User: The target is a bacterial F420-non-reducing hydrogenase iron-sulfur subunit D domain-containing protein.

Target sequence: MKFNTVPKLTLFHCLNSFEEPSSPIDGCEVKTVRMACSSMTKDVHLLRAFEAGADAVLVLVCPGKSCRHAEGSLRASKRVDYVKTILDSIGMDGRRLNIFNTTAKDKGAITKIIQNTLLDLQTLGPNPALNHLN

Starting minibinder sequence: SEVEEEFEAFLRRIGPNSKDGRRMWKAYQMVLERSAEEDDEDEGEDAEEILRLVLIFYRRIFRAARN

In silico complex, binder last:
């Protein structure tokens, strides 16, 4: 990996989509941001996570009725797609931002999502918008 | 607004018909169109912050690429 430190992930999640593991996840630093429901996913907050140092951002939304009808996850997905297009246009690559339907009970799914994100970052590299002292 | 003026001034500096200029113009229009569709005062403030972040990110990436 071409990182000076471990990759930094910011993980936006609904109340029931994620449960913090009892032990740290090897090979990355994870910051969590809790949302009351997926419809509260805001474009500007996703971009601010990258400004704050995230190399990748994950949005975990629970299936079902945690939001107004089933449409909350669709709206979150549309906002993620919008931000992906912005990331592409400025040279950051929209693959740094992804959304998944998860439940906190499926511990294996969360681990797999993070592992796949770390694989993507091997190709993408560290966040290019962070000011380099060199 | 001041952010919109700064964005447009930046576009003039890099050339609005350049590859980067067209990409930045597209991002600018997307943000403005999204803000108008939401019909929320808070969304207008979010749009200005999104534009500011886009300028910051692009300037940092563009500067690194030119070095």
């Amino acid at each position: 990996m071409k990182f000076n430190t471990v990759p930094k992930l910011t993980l936006f999640h609904c109340l029931n989509s994620f449960e913090e593991p009892s032990s740290p996840i090897d090979g990355c630093e994870v910051k969590t941001v809790r949302m009351a429901c997926s419809s509260m996913t805001k474009d500007v907050h996703l971009l601010r996570a990258f400004e704050a140092g995230a190399d990748a951002v994950l949005v975990l939304v629970c299936p079902g009725k945690s939001c107004r009808h089933a449409e909350g996850s669709l709206r979150a997905s549309k906002r993620v797609d919008y931000v992906k297009t912005i990331l592409d246009s400025i040279g950051m690559d929209g693959r740094r931002l992804n959304i998944f339907n998860t439940t906190a009970k499926d511990k294996g799914a969360i681990t797999k999502i993070i592992q796949n994100t770390l694989l993507d970052l091997q190709t993408l590299g560290p966040n290019p918008a962070l000011n380099h002292l060199n | 607004s001041e952010v919109e003026e700064e964005f447009e001034a930046f576009l003039r500096r890099i050339g609005p018909n350049s590859k980067d200029g067209r990409r930045m113009w597209k991002a600018y229009q997307m943000v403005l169109e999204r803000s108008a569709e939401e019909d929320d005062e808070d969304e207008g403030e979010d749009a200005e912050e999104i534009l500011r972040l886009v300028l910051i990110f692009y300037r940092r990436i563009f500067r690194a690429a030119r070095n």

Advisor: All structures and binding effects here are model predictions, so experiments might show something different.

User: What does V31F+V54L+I61A do to the binder?

Advisor: The variant ranks far lower. In the starting design, V31 and V54 only graze the target around I86, while I61 rests against the target's M92, P128 and A129. The variant has no reliable modelled pose. Crowding from the larger side chains or lost hydrophobic contact at 61 could be responsible, but these cannot be separated.

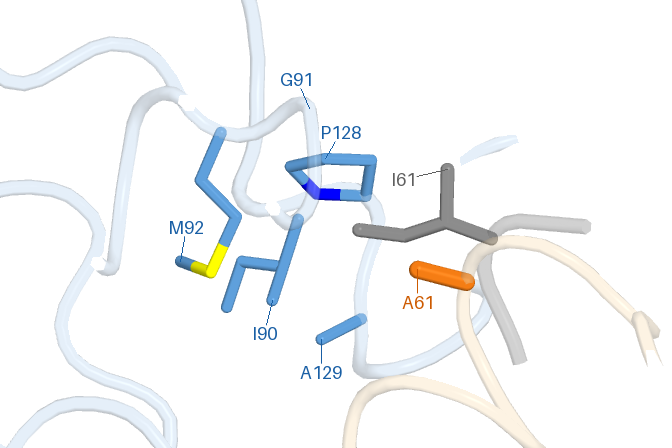
I61A near the target's M92, P128 and A129, with the old side chain gray, the new one orange and target residues blue. These views use one predicted model apiece and draw its polar contacts as dashes; the text follows the consensus of the predictions, so the two can differ.

User: What about F57L?

Advisor: Predicted affinity is higher, and this becomes the current lead. Leucine, in helix 3, keeps phenylalanine's contacts with the target's F50, E51, I90 and M92 but gives up L47 and A129. The binder's L53 and R60 gain contacts with the target's R48 and E51, respectively. A smaller hydrophobic side chain may let the helix settle more comfortably.

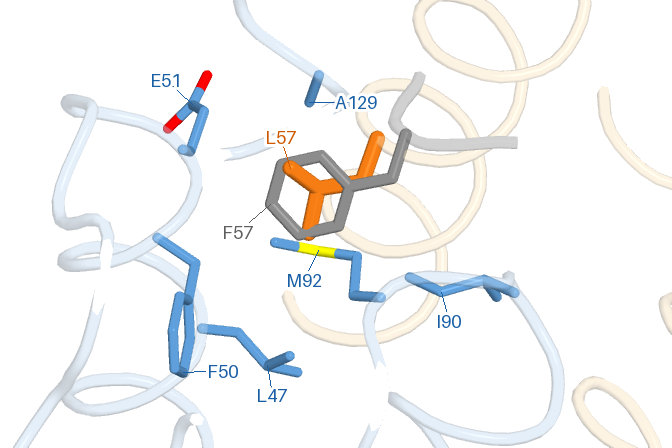
F57L among the target's L47, F50, E51, I90, M92 and A129.

User: How does V31Q compare with that lead?

Advisor: It is a poorer predicted binder. Valine, in helix 2, just brushes the target's Y82 and I86, whereas glutamine hydrogen-bonds to Y82. The new bond may not repay the cost of removing water from a polar amide beside a hydrophobic surface.

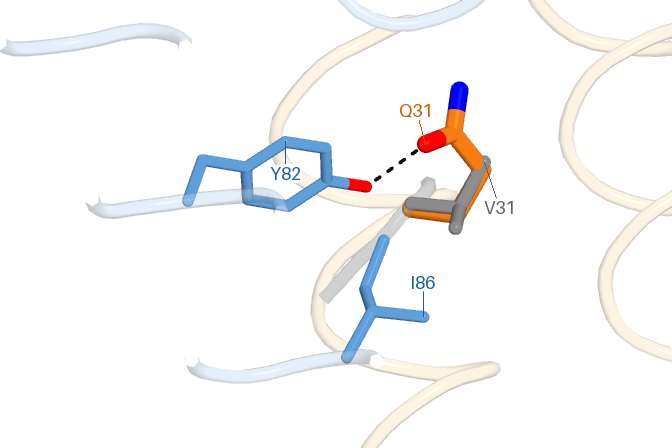
V31Q beside the target's Y82 and I86.

User: And D20L+I50S+R63G?

Advisor: The modelled interface deteriorates. The binder's I50 lies against the target's D43, V44 and L47, which serine hardly reaches. Positions 20 and 63 have no lasting target contact before or after. Lost packing at 50 is a plausible cause, but the other mutations may matter too.

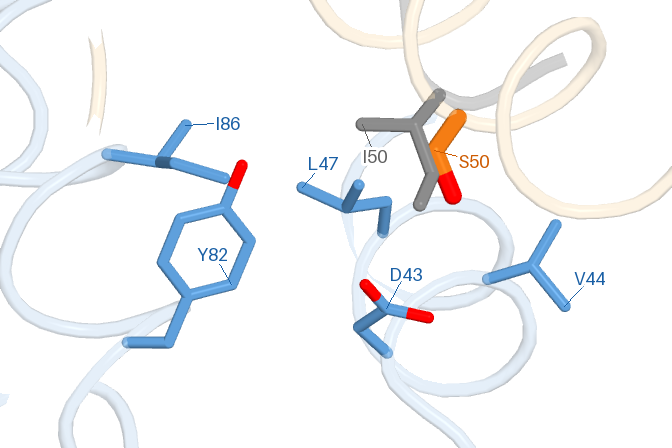
I50S with the target's D43, V44, L47, Y82 and I86.

User: What happens with F62H?

Advisor: The ranking is essentially unchanged, so the lead stays. Phenylalanine has no consistent target contact, while histidine hydrogen-bonds to the backbone of the target's I90. Meanwhile, the binder's L57 loses the target's M92, which may offset any gain.

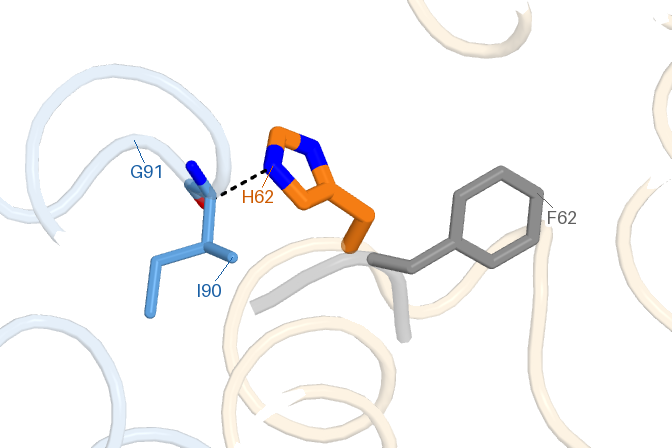
F62H near the target's I90 and G91.

User: Does D42E change anything?

Advisor: Predicted affinity stays about level. In this binder loop, the longer glutamate forms a salt bridge with the target's K42 that aspartate does not, while the binder's I50 loses the target's D43. A charge pair on a loop may add little because water competes for both partners.

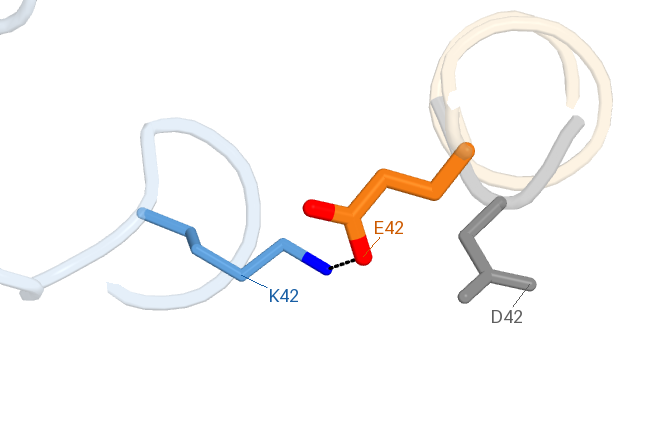
D42E with the target's K42.

User: How does R34P+L57W+R63H fare?

Advisor: It is a much poorer predicted binder. In the lead, R34 pairs with the target's D43 and leans on Y82, L57 sits in a largely hydrophobic patch, and R63 has no regular partner. The variant cannot be placed with confidence. Proline could disrupt helix 2 and tryptophan could overfill the patch, though neither is tested alone.

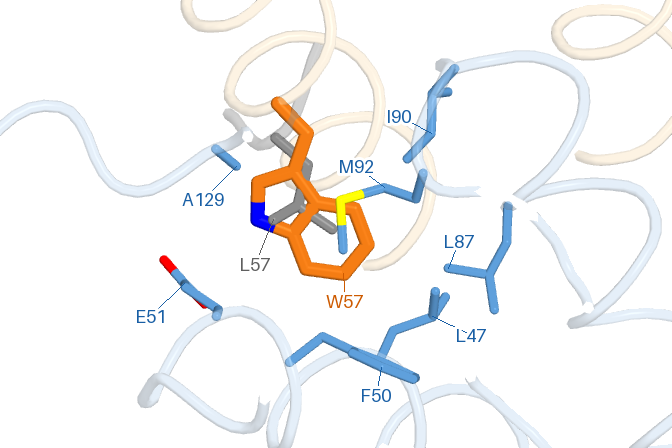
L57W among the target's L47, F50, E51, L87, I90, M92 and A129.

User: What about L57M by itself?

Advisor: It ranks about the same, so leucine stays. Methionine keeps the target's F50, E51 and I90 and trades M92 for A129. The patch appears to accept either nonaromatic hydrophobic side chain.

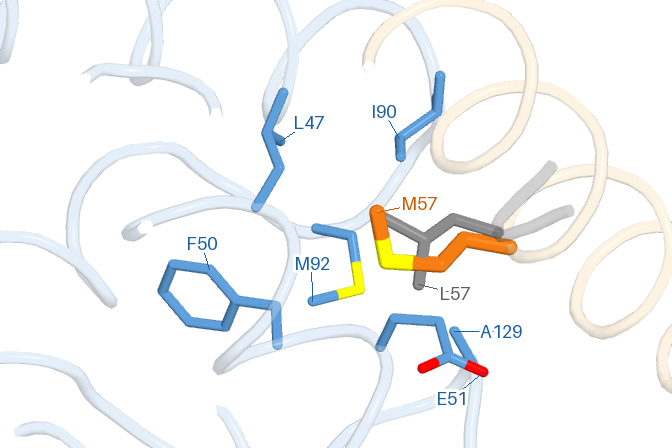
L57M with the target's F50, E51, I90, M92 and A129.

User: What does A27L do?

Advisor: The modelled interaction gets stronger, making this the current lead. Alanine, in helix 2, only skims the target's S89, while leucine reaches both I86 and S89. The binder's R23, M24 and D46 also gain contacts with the target's S89, I90 and V44, respectively. Leucine probably fills space that alanine leaves open.

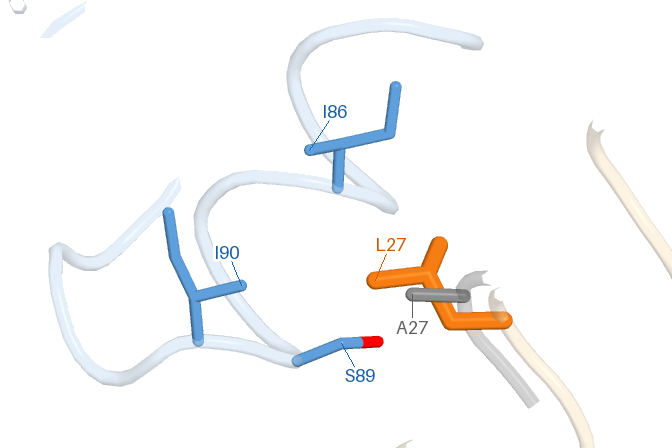
A27L beside the target's I86, S89 and I90.

User: And M30E?

Advisor: There is little change in predicted affinity. Methionine lies against the target's Y82 and T85, whereas glutamate only grazes Y82. The lead is kept, but that packing seems dispensable.

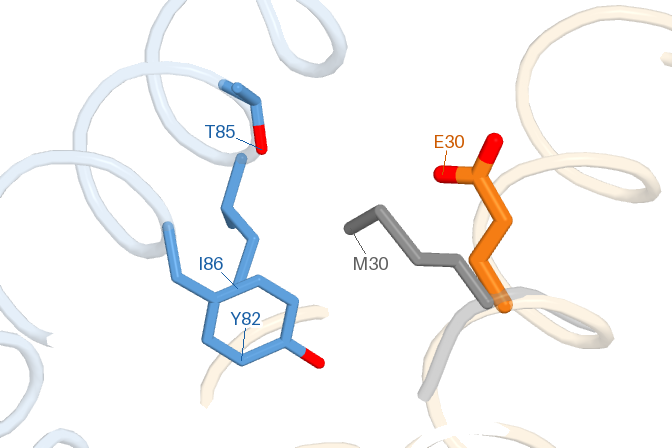
M30E near the target's Y82, T85 and I86.

User: How does D46S compare?

Advisor: It ranks level with the lead and is not kept. Aspartate forms a salt bridge with the target's K42 and touches V44, while serine makes only faint contact with the target's D43 and V44. As with D42E, pairing with that lysine seems to matter little.

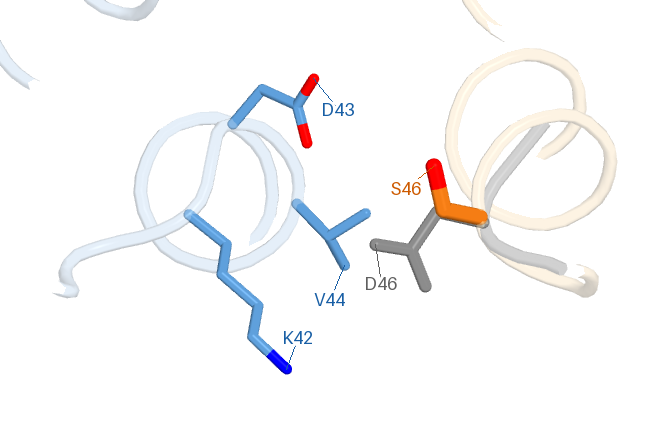
D46S beside the target's K42, D43 and V44.

User: What about M24F+E43Q+L53I?

Advisor: Predicted affinity is lower. The binder's position 24 loses the target's I90, while glutamine at 43 removes a like-charge encounter with the target's D43. Isoleucine at 53 keeps leucine's contacts with the target's L47, R48 and E51. Some neighboring contacts vanish and others appear, leaving no single clear cause.

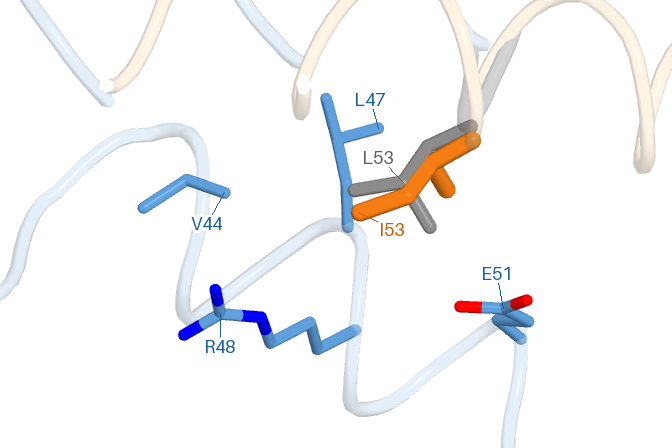
L53I with the target's V44, L47, R48 and E51.

User: And L53I alone?

Advisor: The modelled interface is about as good as before, and the lead stands. Both isomers touch the target's L47, R48 and E51. The previous decline therefore probably involves the other mutations or their combination.

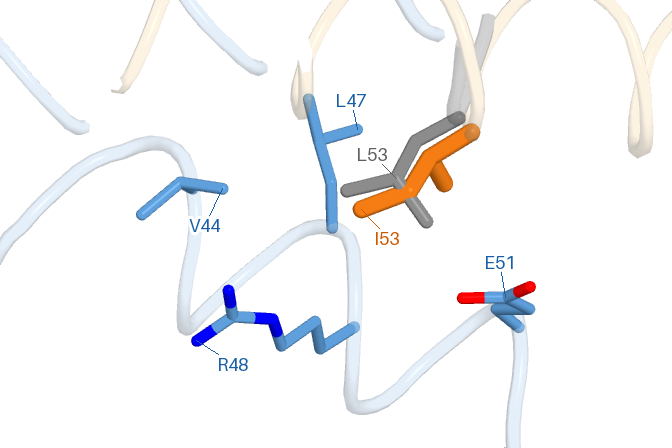
L53I near the target's V44, L47, R48 and E51.

User: What happens with M24Y?

Advisor: The ranking barely moves, so methionine stays. Tyrosine loses the target's I90, but the binder's L27 shifts onto it from I86 and S89, and the binder's V54 picks up the target's L47 and I86. These rearrangements may compensate.

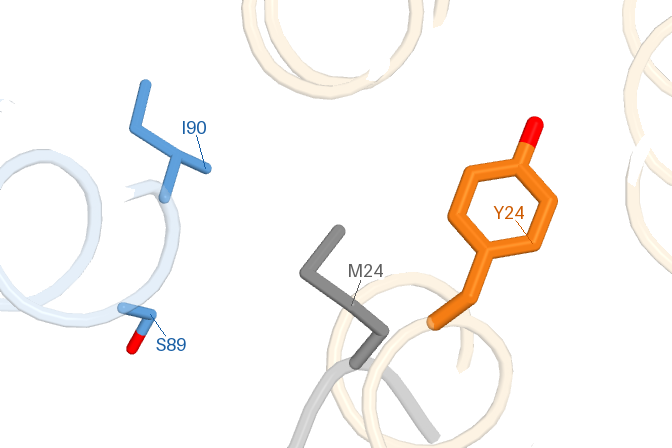
M24Y near the target's S89 and I90.

User: What does R60D do?

Advisor: It is a better predicted binder and becomes the current lead. Arginine forms a salt bridge and a backbone hydrogen bond with the target's E51 and touches A129. Aspartate keeps A129 but engages the target's N131 and H132, hydrogen-bonding to both backbones and to the histidine side chain. A short carboxylate can accept bonds from backbone NH groups, which probably suits the start of this target helix.

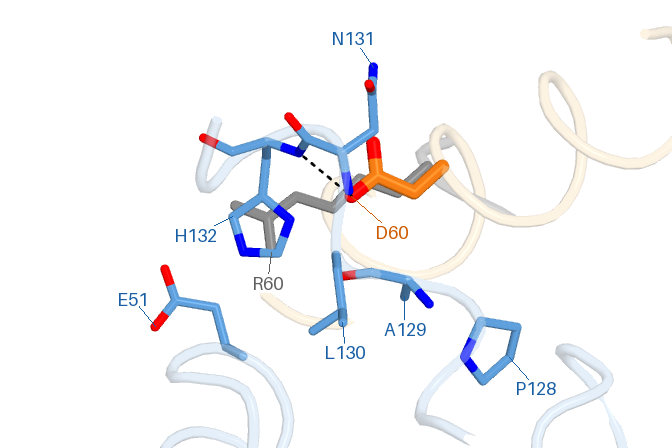
R60D with the target's E51, A129, N131 and H132.

User: How about R63G alone?

Advisor: The modelled interaction gets weaker. Neither residue makes lasting target contact, but the binder's D60 loses its bond to the target's H132 side chain and Y58 loses the target's I90, although other contacts appear. Glycine may loosen helix 3. This also means I50S cannot simply be blamed for the decline with D20L+I50S+R63G.

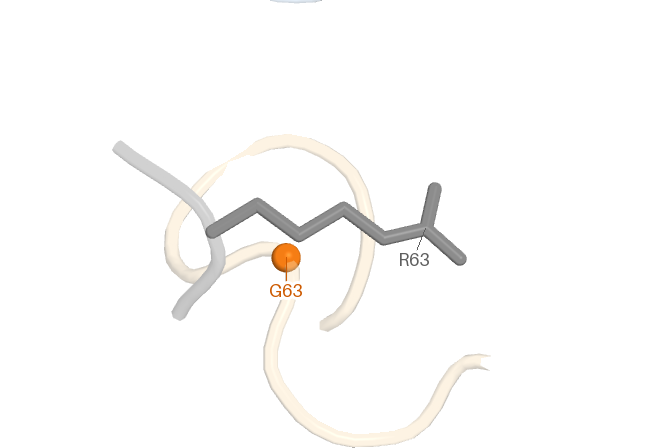
R63G, with no target residue close enough to be drawn.

User: And V31M+L53Q+L57M?

Advisor: The modelled interface improves, and all three mutations enter the current lead. M31 settles against the target's I86, where valine only brushes Y82. Q53 keeps the target's L47 and gives up R48 and E51, but hydrogen-bonds to the V44 backbone. M57 retains leucine's contacts apart from the target's M92. L57M alone makes little difference in an earlier lead, which hints at the other two, but the credit belongs to the combination.

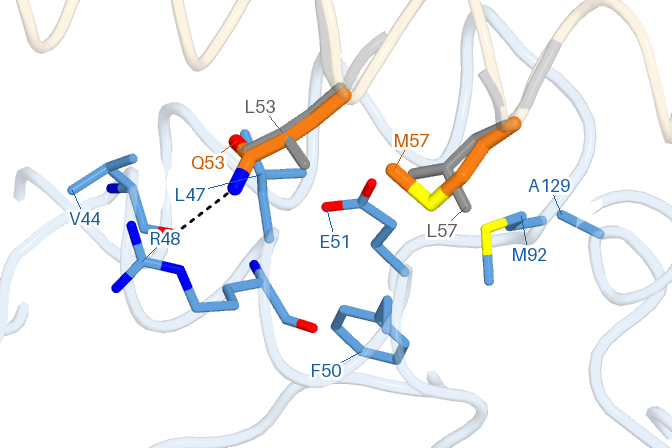
L57M and L53Q with the target's V44, L47, F50, E51, M92 and A129.

User: What about R34K+Y58L+D60R?

Advisor: This variant ranks lower. K34 still touches the target's Y82 but lacks arginine's salt bridge with D43, and L58 keeps tyrosine's contact with the target's I90. R60 returns to the target's E51, giving up aspartate's hydrogen bonds to N131 and H132. Undoing R60D likely contributes, though the other mutations may share the cost.

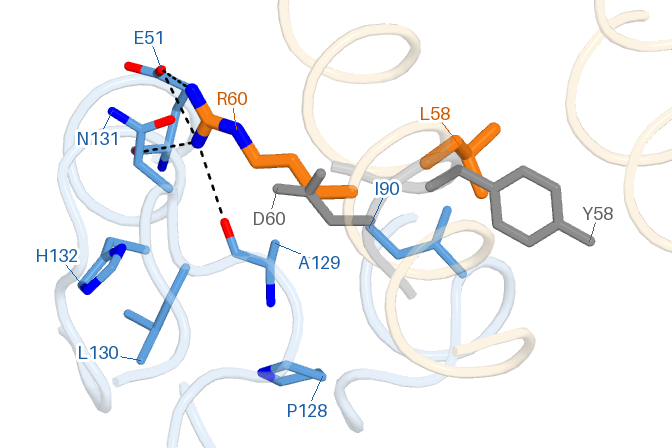
D60R and Y58L with the target's E51, I90, A129, N131 and H132.

User: What does E43A do?

Advisor: Predicted affinity is much the same, so the lead is retained. Neither glutamate nor alanine at the binder's position 43 holds a target contact here, so there is little to gain or lose.

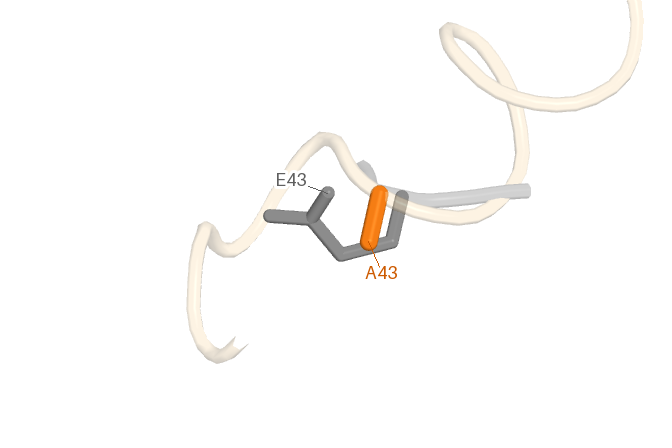
E43A, with no target residue near enough to be shown.

User: Which design is best overall, and what does this target want?

Advisor: The best carries A27L+V31M+L53Q+F57M+R60D. It ranks far higher than the start, and its interface is predicted with confidence.

Final sequence: SEVEEEFEAFLRRIGPNSKDGRRMWKLYQMMLERSAEEDDEDEGEDAEEILRQVLIMYRDIFRAARN

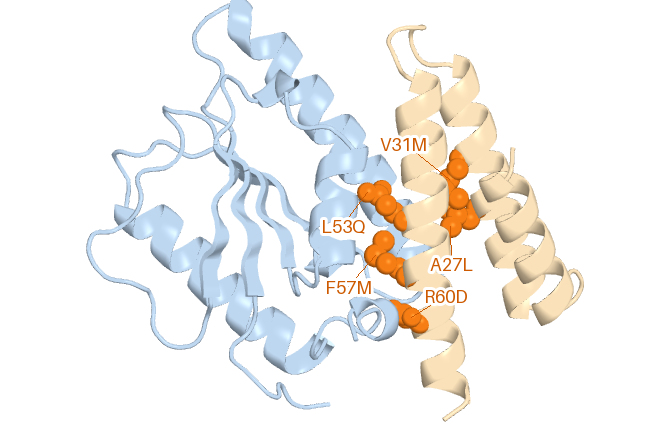
The final complex, with the target pale blue, the binder pale orange and side chains that differ from the start as orange spheres.

The predictions favor hydrophobic side chains from binder helices 2 and 3 covering the target's L47, F50, I86, I90 and M92. That means leucine at binder position 27 and leucine or methionine at 57, where aromatic residues fare less well. Methionine at 31 and glutamine at 53 are supported as part of a combination. The binder's I50 and I61 are sensible to keep, though neither is tested alone.

Among polar contacts, the predictions most clearly favor aspartate at binder position 60, bonding to the target's N131 and H132. The binder's R34 offers a salt bridge to the target's D43, whose separate value is uncertain. Binder positions 30, 42, 43, 46 and 62 tolerate the single mutations tried, and pairing with the target's K42 brings little.

The predictions argue against glutamine at 31, glycine at 63 and, less directly, proline within helix 2. A new hydrogen bond or salt bridge does not by itself ensure a better predicted binder.